# Fitting a nanobody to 14 kDa phosphohistidine phosphatase

The surface this nanobody covers on 14 kDa phosphohistidine phosphatase includes a helix with exposed acidic side chains, loops rich in aromatic rings, and positively charged residues on nearby strands. All structures and binding outcomes here are computed predictions, and none comes from an assay.

Target sequence: MAAAEAEALGRVADVEIDGGGVFKYVLLRVRPRRAGAAGKEVVRGHGWAEYHADIYDKAAAELERQGLDCECLGGGRISHQHEEKKIHVYGYSVGFGRANHSVTTEKLKAKYPDYEITWADEGY

Starting nanobody: QWQLVESGGGLVQAGGSLRLSCTASGFTFSENNFGWYRQTAGNEREWVAFITLLGTDAYADSVKGRFTISRDNAKNTVYLQMNSLKPEDTAVYYCATVISIGWNDYAYWGQGTPVTVSS

Here is the predicted structure of the unmutated complex.
Amino acid sequence: MAAAEAEALGRVADVEIDGGGVFKYVLLRVRPRRAGAAGKEVVRGHGWAEYHADIYDKAAAELERQGLDCECLGGGRISHQHEEKKIHVYGYSVGFGRANHSVTTEKLKAKYPDYEITWADEGY
Amino acid sequence: QWQLVESGGGLVQAGGSLRLSCTASGFTFSENNFGWYRQTAGNEREWVAFITLLGTDAYADSVKGRFTISRDNAKNTVYLQMNSLKPEDTAVYYCATVISIGWNDYAYWGQGTPVTVSS
């Protein structure tokens, strides 16, 4: 049902990342399963992941239970220096390619408005 | 050592179907994730579909509903069923797995299989 899926999409966090460290991340587009439905981009990043695909797999499984699809828009790494209130977004996923880090950075700025957040295409 | 061999490409009319295969040898197939990618001249490789070792599949928006990725662990083979083909699907198709070694990830690619979709 379109209304229930829109409510589920609204409850999906824009950003879920580890509280500190350097870790892989993916940029995902999340949308309802029905054709032509609008979606949103979300950021997921975790140090437990050996592969970018591991992050994608976990996110996809969680979203499927809510009637939502996701597509990987690429990846990279995040350096989250919690004590300095700094985040740097960089690099790429070998499997999924480079995410648009400027989109990721805008999402991060909304969650961490008091942080210095930067990005670069280079690095790994 | 490790080898990925794609097959099943060819020439097909728009609206037609092809099934690509990727046979793997030299590593533990069931413990690896696999993807299909495609490349047109002058462009970077584009992700098409992915299947995890747990069987979770994913698709790029441009192929969703038309392409299906699957795996057969008994045959060490990943498949890409391509239906309702369009001229813009014309590309060289590659299968790949990603291997983490220390800090770095490496893609291990097959040789590619060309697909041409005529209008």

Numbering runs sequentially along each chain rather than following an antibody scheme. Every swap is made in the binder and judged against the parent sequence, meaning the best design so far.

## The CDR2 and CDR3 loops

Q: In trial 1, how do F50Y and W103Q together look for binding?

A: Poor; predicted binding deteriorates. In CDR2, binder F50 rests against target A53 and F96. In CDR3, binder W103 touches target V22 and R77 and hydrogen-bonds to R77 and Y124. The swaps add a hydroxyl to one ring and remove the other, but the variant cannot be placed reliably, and neither swap can be blamed alone.

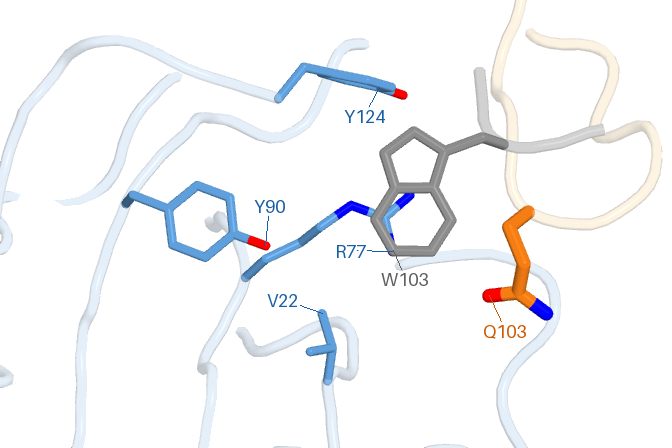
W103Q is shown with the old side chain in gray, the new one in orange, and target V22, R77, Y90 and Y124 in blue. Only one of the repeated predictions is pictured each time, with dashes for its possible hydrogen bonds; only those that persist from model to model count as bonds in the text.

Q: Will the target be bound less tightly after T52Y in trial 2?

A: Yes, less tightly, by prediction. Binder T52 in CDR2 sits against D57 on the target helix and hydrogen-bonds to it. Tyrosine holds its hydroxyl much farther out, so it may not fit this close contact, though its position is uncertain.

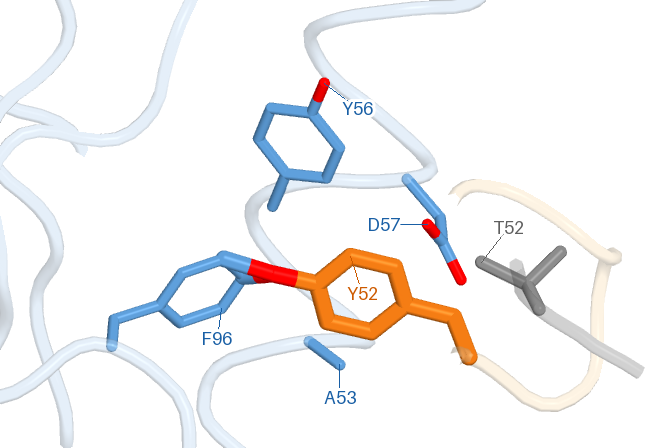
T52Y is shown near target A53, Y56, D57 and F96.

Q: Which bin does S100D belong in for trial 3: stronger binder, weaker binder, or no change?

A: Predicted weaker binder. Binder S100 in CDR3 lies against target loop residues E50 and Y51, with a backbone hydrogen bond to Y51. No dependable structure emerges for the variant, but aspartate could crowd this spot and repel target E50.

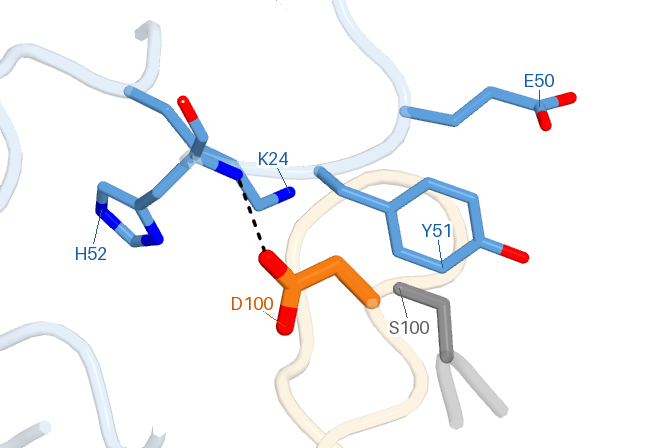
S100D is shown near target K24, E50, Y51 and H52.

Q: In trial 4, how does T52H compare with the parent sequence in affinity?

A: Its predicted affinity falls short. Histidine could in principle replace threonine's hydrogen bond to target D57, but the variant has no clear binding arrangement. Both rings tried here do worse, suggesting that space is limited.

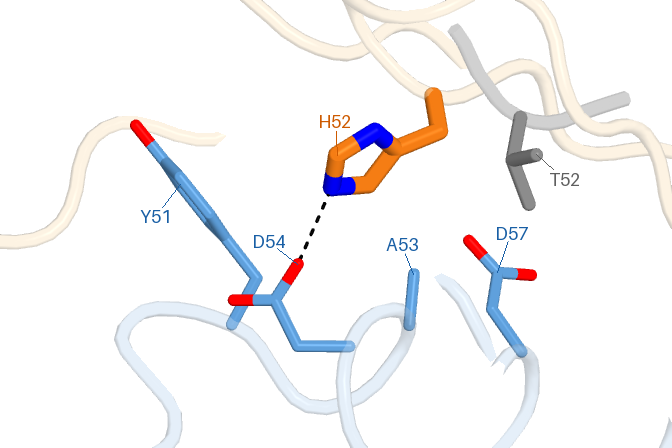
T52H is shown near target Y51, A53, D54 and D57.

## CDR3 against the target's loops and strands

Q: In trial 5, does D105E retain, exceed, or fall short of the parent sequence's binding?

A: It is predicted to exceed it by far. Binder D105 forms a salt bridge with target K24, touches V94 and hydrogen-bonds to Y124. The glutamate's side chain instead hydrogen-bonds to both the backbone and side chain of target H52, nestling among K24, Y51, H52 and V94. Its backbone bond to target Y124 remains.

One extra methylene apparently lets the acid reach partners worth more than the salt bridge. Nearby, binder S100 gains a hydrogen bond to target E50, while binder W103 stops leaning on target R77, meets W48 and gains a backbone bond to K24. D105E joins the parent sequence.

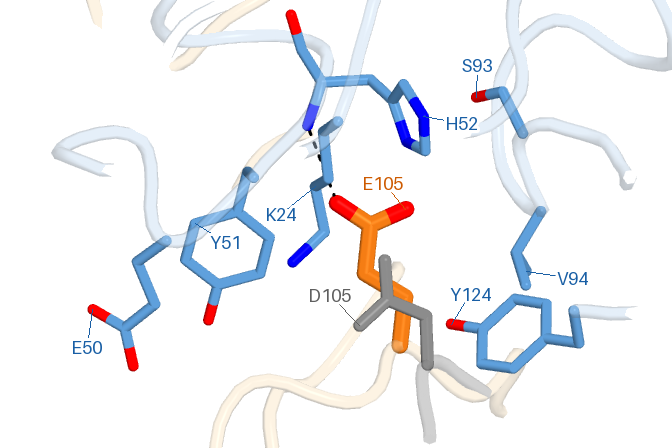
D105E is shown among target K24, Y51, H52, V94 and Y124.

Q: How does W103G look for binding in trial 6?

A: Unremarkable, with predicted binding about unchanged, so the parent sequence keeps tryptophan. Glycine gives up the ring's contacts with target W48, A49 and E50, and binder S100 loses its hydrogen bond to target E50. However, the glycine backbone bonds to target R77 as well as K24, which may compensate.

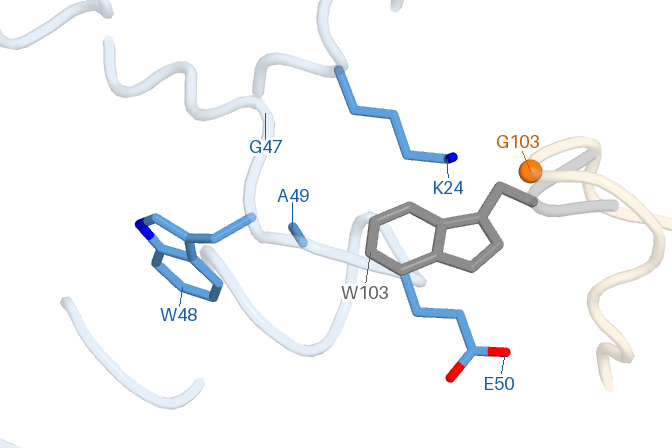
W103G is shown near target K24, W48, A49 and E50.

Q: Will the target be bound less tightly after W103S in trial 7?

A: Yes, far less tightly in the prediction. Serine cannot cover target W48, A49 and E50 as tryptophan does, and the variant finds no convincing placement. Yet glycine also lacks the ring and is tolerated, so the contacts do not explain this drop.

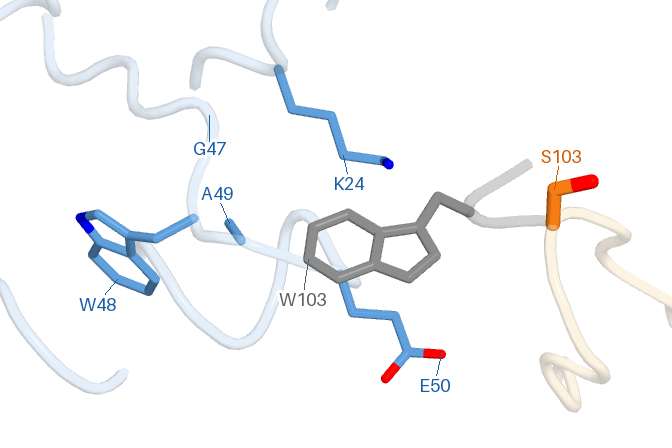
W103S is laid onto the parent sequence's pose, near target K24, W48, A49 and E50.

Q: In trial 8, does Y106V sort as a stronger binder, a weaker binder, or no change?

A: A much weaker binder, as computed. Binder Y106 only grazes target V94, and the variant's arrangement is unresolved. So light a contact does not account for the loss; the ring may instead support the shape of CDR3.

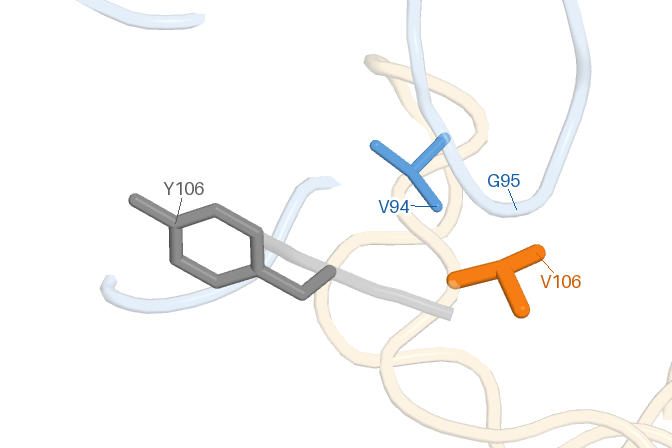
Y106V is laid onto the parent sequence's pose, near target V94 and G95.

Q: How does the affinity of V98A in trial 9 compare with that of the parent sequence?

A: It is expected to fall far short. Binder V98 makes hydrophobic contact with target Y51 and V94. The variant has no trustworthy structure, but the smaller alanine probably leaves a gap against these residues.

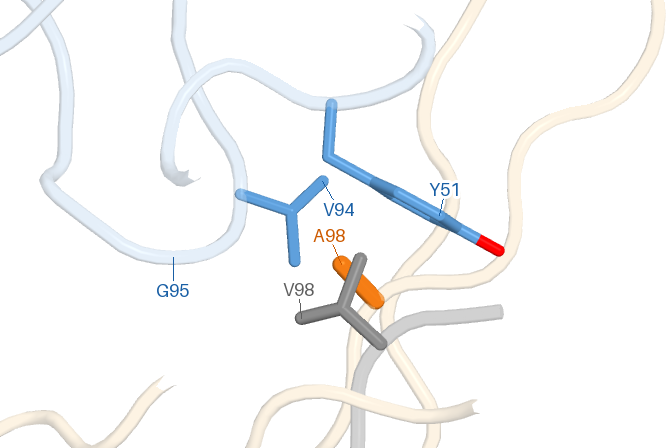
V98A is shown near target Y51, V94 and G95.

Q: In trial 10, does W103M retain, exceed, or fall short of the parent sequence's binding?

A: Modelled binding falls short. Methionine touches target V22 in place of W48, A49 and E50, with backbone bonds to K24 and R77. Binder S100 shifts its hydrogen bond from the side chain of target E50 to its backbone, and binder E105 gains one to the backbone of target V94. These changes leave unclear why methionine fares worse than glycine.

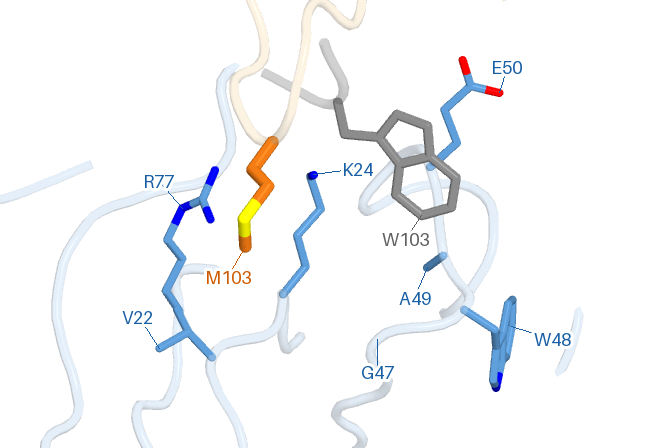
W103M is shown near target V22, K24, W48, E50 and R77.

Q: How does S100K look for binding in trial 11?

A: Very poor; predicted binding deteriorates sharply. Binder S100 now hydrogen-bonds to target E50 while fitting against E50 and Y51. Lysine offers a complementary charge, yet the variant cannot be positioned with confidence. Since both charges do worse here, serine's small size and hydroxyl seem to be what matter.

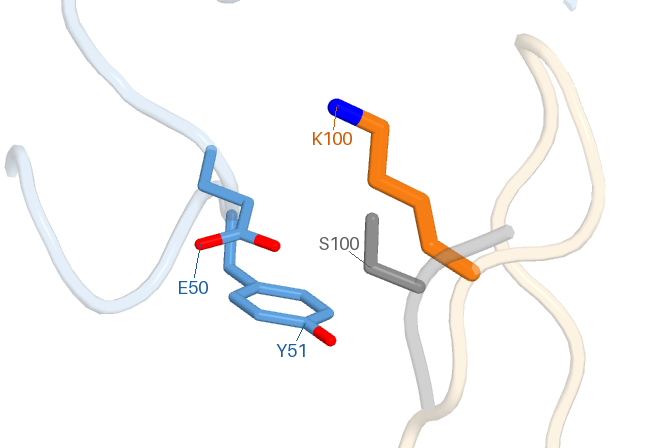
S100K is shown beside target E50 and Y51.

Q: Will the target be bound less tightly after W103I in trial 12?

A: Yes, computed binding is weaker. Isoleucine makes backbone bonds to target K24 and R77 but replaces none of the ring's packing. Binder S100 and N104 lose their hydrogen bonds to target E50 and R77, respectively, while binder E105 gains one to the backbone of target V94. The loss at binder N104, which glycine avoids, may contribute.

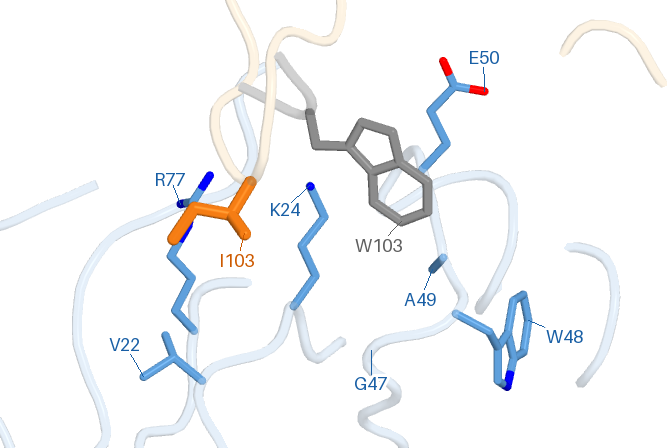
W103I is shown near target V22, K24, W48, E50 and R77.

## CDR2 along the target helix

Q: Where does T56R belong in trial 13: stronger binder, weaker binder, or no change?

A: Predicted stronger binder. Binder T56 touches target Y56 and hydrogen-bonds to target D57. Arginine stretches along target Y56, D57 and A60, forming salt bridges with D57 and E64. Its length and charge appear to suit this acidic helix, although binder Y37 loses its bond to the backbone of target G95 and binder A58 leaves target Y56. T56R is carried forward.

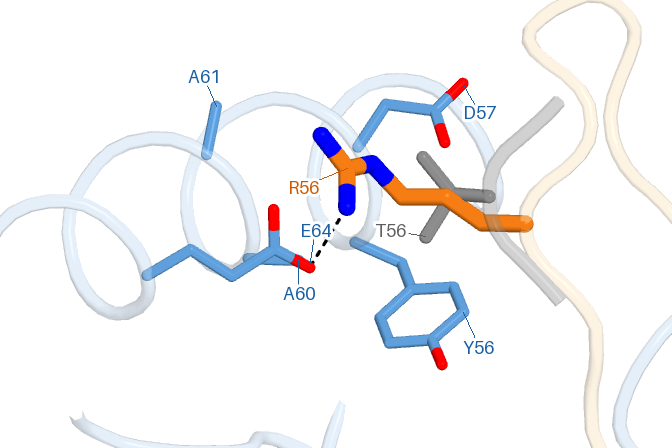
T56R is shown near target Y56, D57, A60 and E64.

Q: In trial 14, how does the variant with R56Y and D57T compare with the parent sequence?

A: It far outperforms it in predicted affinity. The binder's new tyrosine still lies along target Y56, D57 and A60, with a hydrogen bond to E64 replacing the salt bridges. Binder T57 keeps the aspartate's backbone bond to target Y56, and binder E105 gains a bond to the backbone of target V94.

A rigid ring may fit the helix better, and removing a negative charge may ease repulsion from it, but the trial cannot separate the two swaps. Both join the parent sequence.

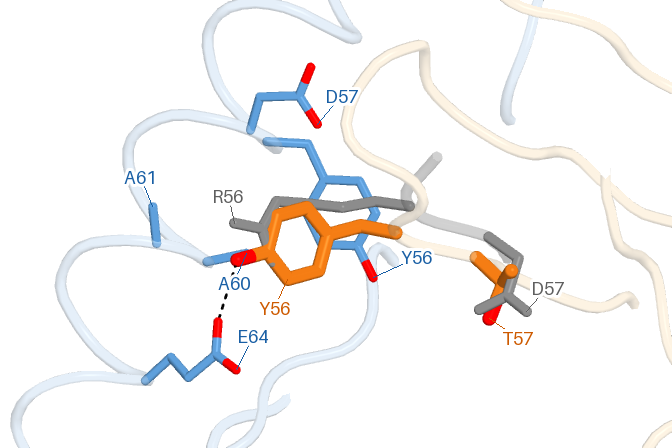
R56Y and D57T are shown near target Y56, D57, A60 and E64.

## CDR3 beside target K24 and R77

Q: In trial 15, does W103D retain, exceed, or fall short of the parent sequence's binding?

A: It roughly retains predicted binding, and the swap is not carried forward. Aspartate keeps the backbone bonds that tryptophan now makes to target K24 and R77 and adds salt bridges to both. These may offset the lost packing against target W48, A49 and E50 and the lost bond from binder S100 to target E50.

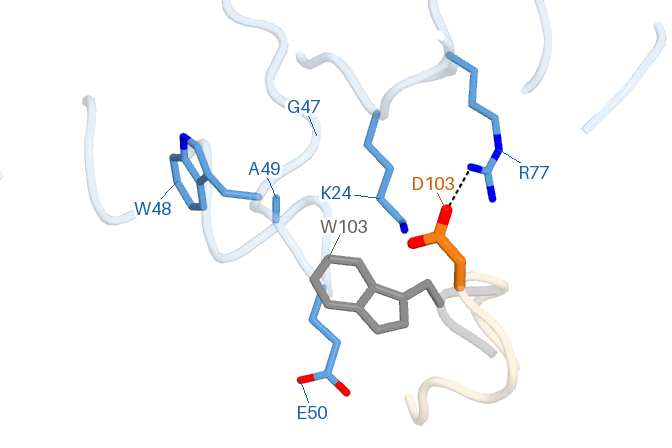
W103D is shown near target K24, W48, E50 and R77.

## The whole interface

The best design carries D105E, T56Y and D57T. It is predicted to bind far better than the start, with a confidently modelled interface.

Final nanobody: QWQLVESGGGLVQAGGSLRLSCTASGFTFSENNFGWYRQTAGNEREWVAFITLLGYTAYADSVKGRFTISRDNAKNTVYLQMNSLKPEDTAVYYCATVISIGWNEYAYWGQGTPVTVSS

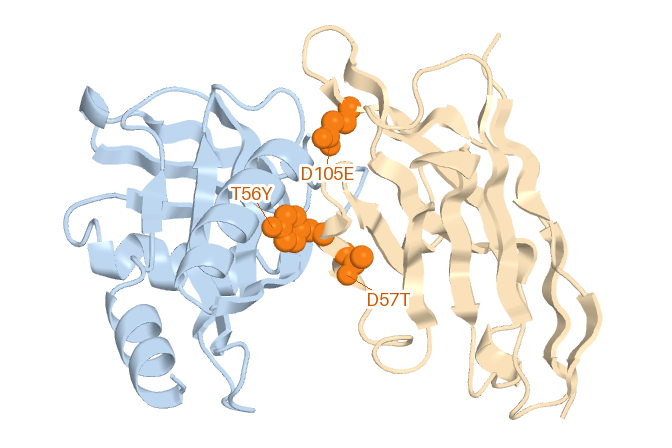
The final complex shows the target in pale blue and the binder in pale orange, with side chains that differ from the start as orange spheres.

In the binder's CDR3, the predictions favor a glutamate at 105 that reaches target H52, a hydrophobic valine at 98 against target Y51 and V94, and a small serine at 100 beside target E50. In CDR2, they favor a compact threonine at 52 bonded to target D57, and a side chain at 56 long enough to reach target E64, best of all tyrosine paired with threonine at 57.

They argue against rings at binder position 52, either charge at 100, alanine at 98, and valine in place of tyrosine at 106. Binder position 103 follows no simple rule: tryptophan, glycine and aspartate are predicted to serve about equally, while methionine, isoleucine and especially serine are disfavored.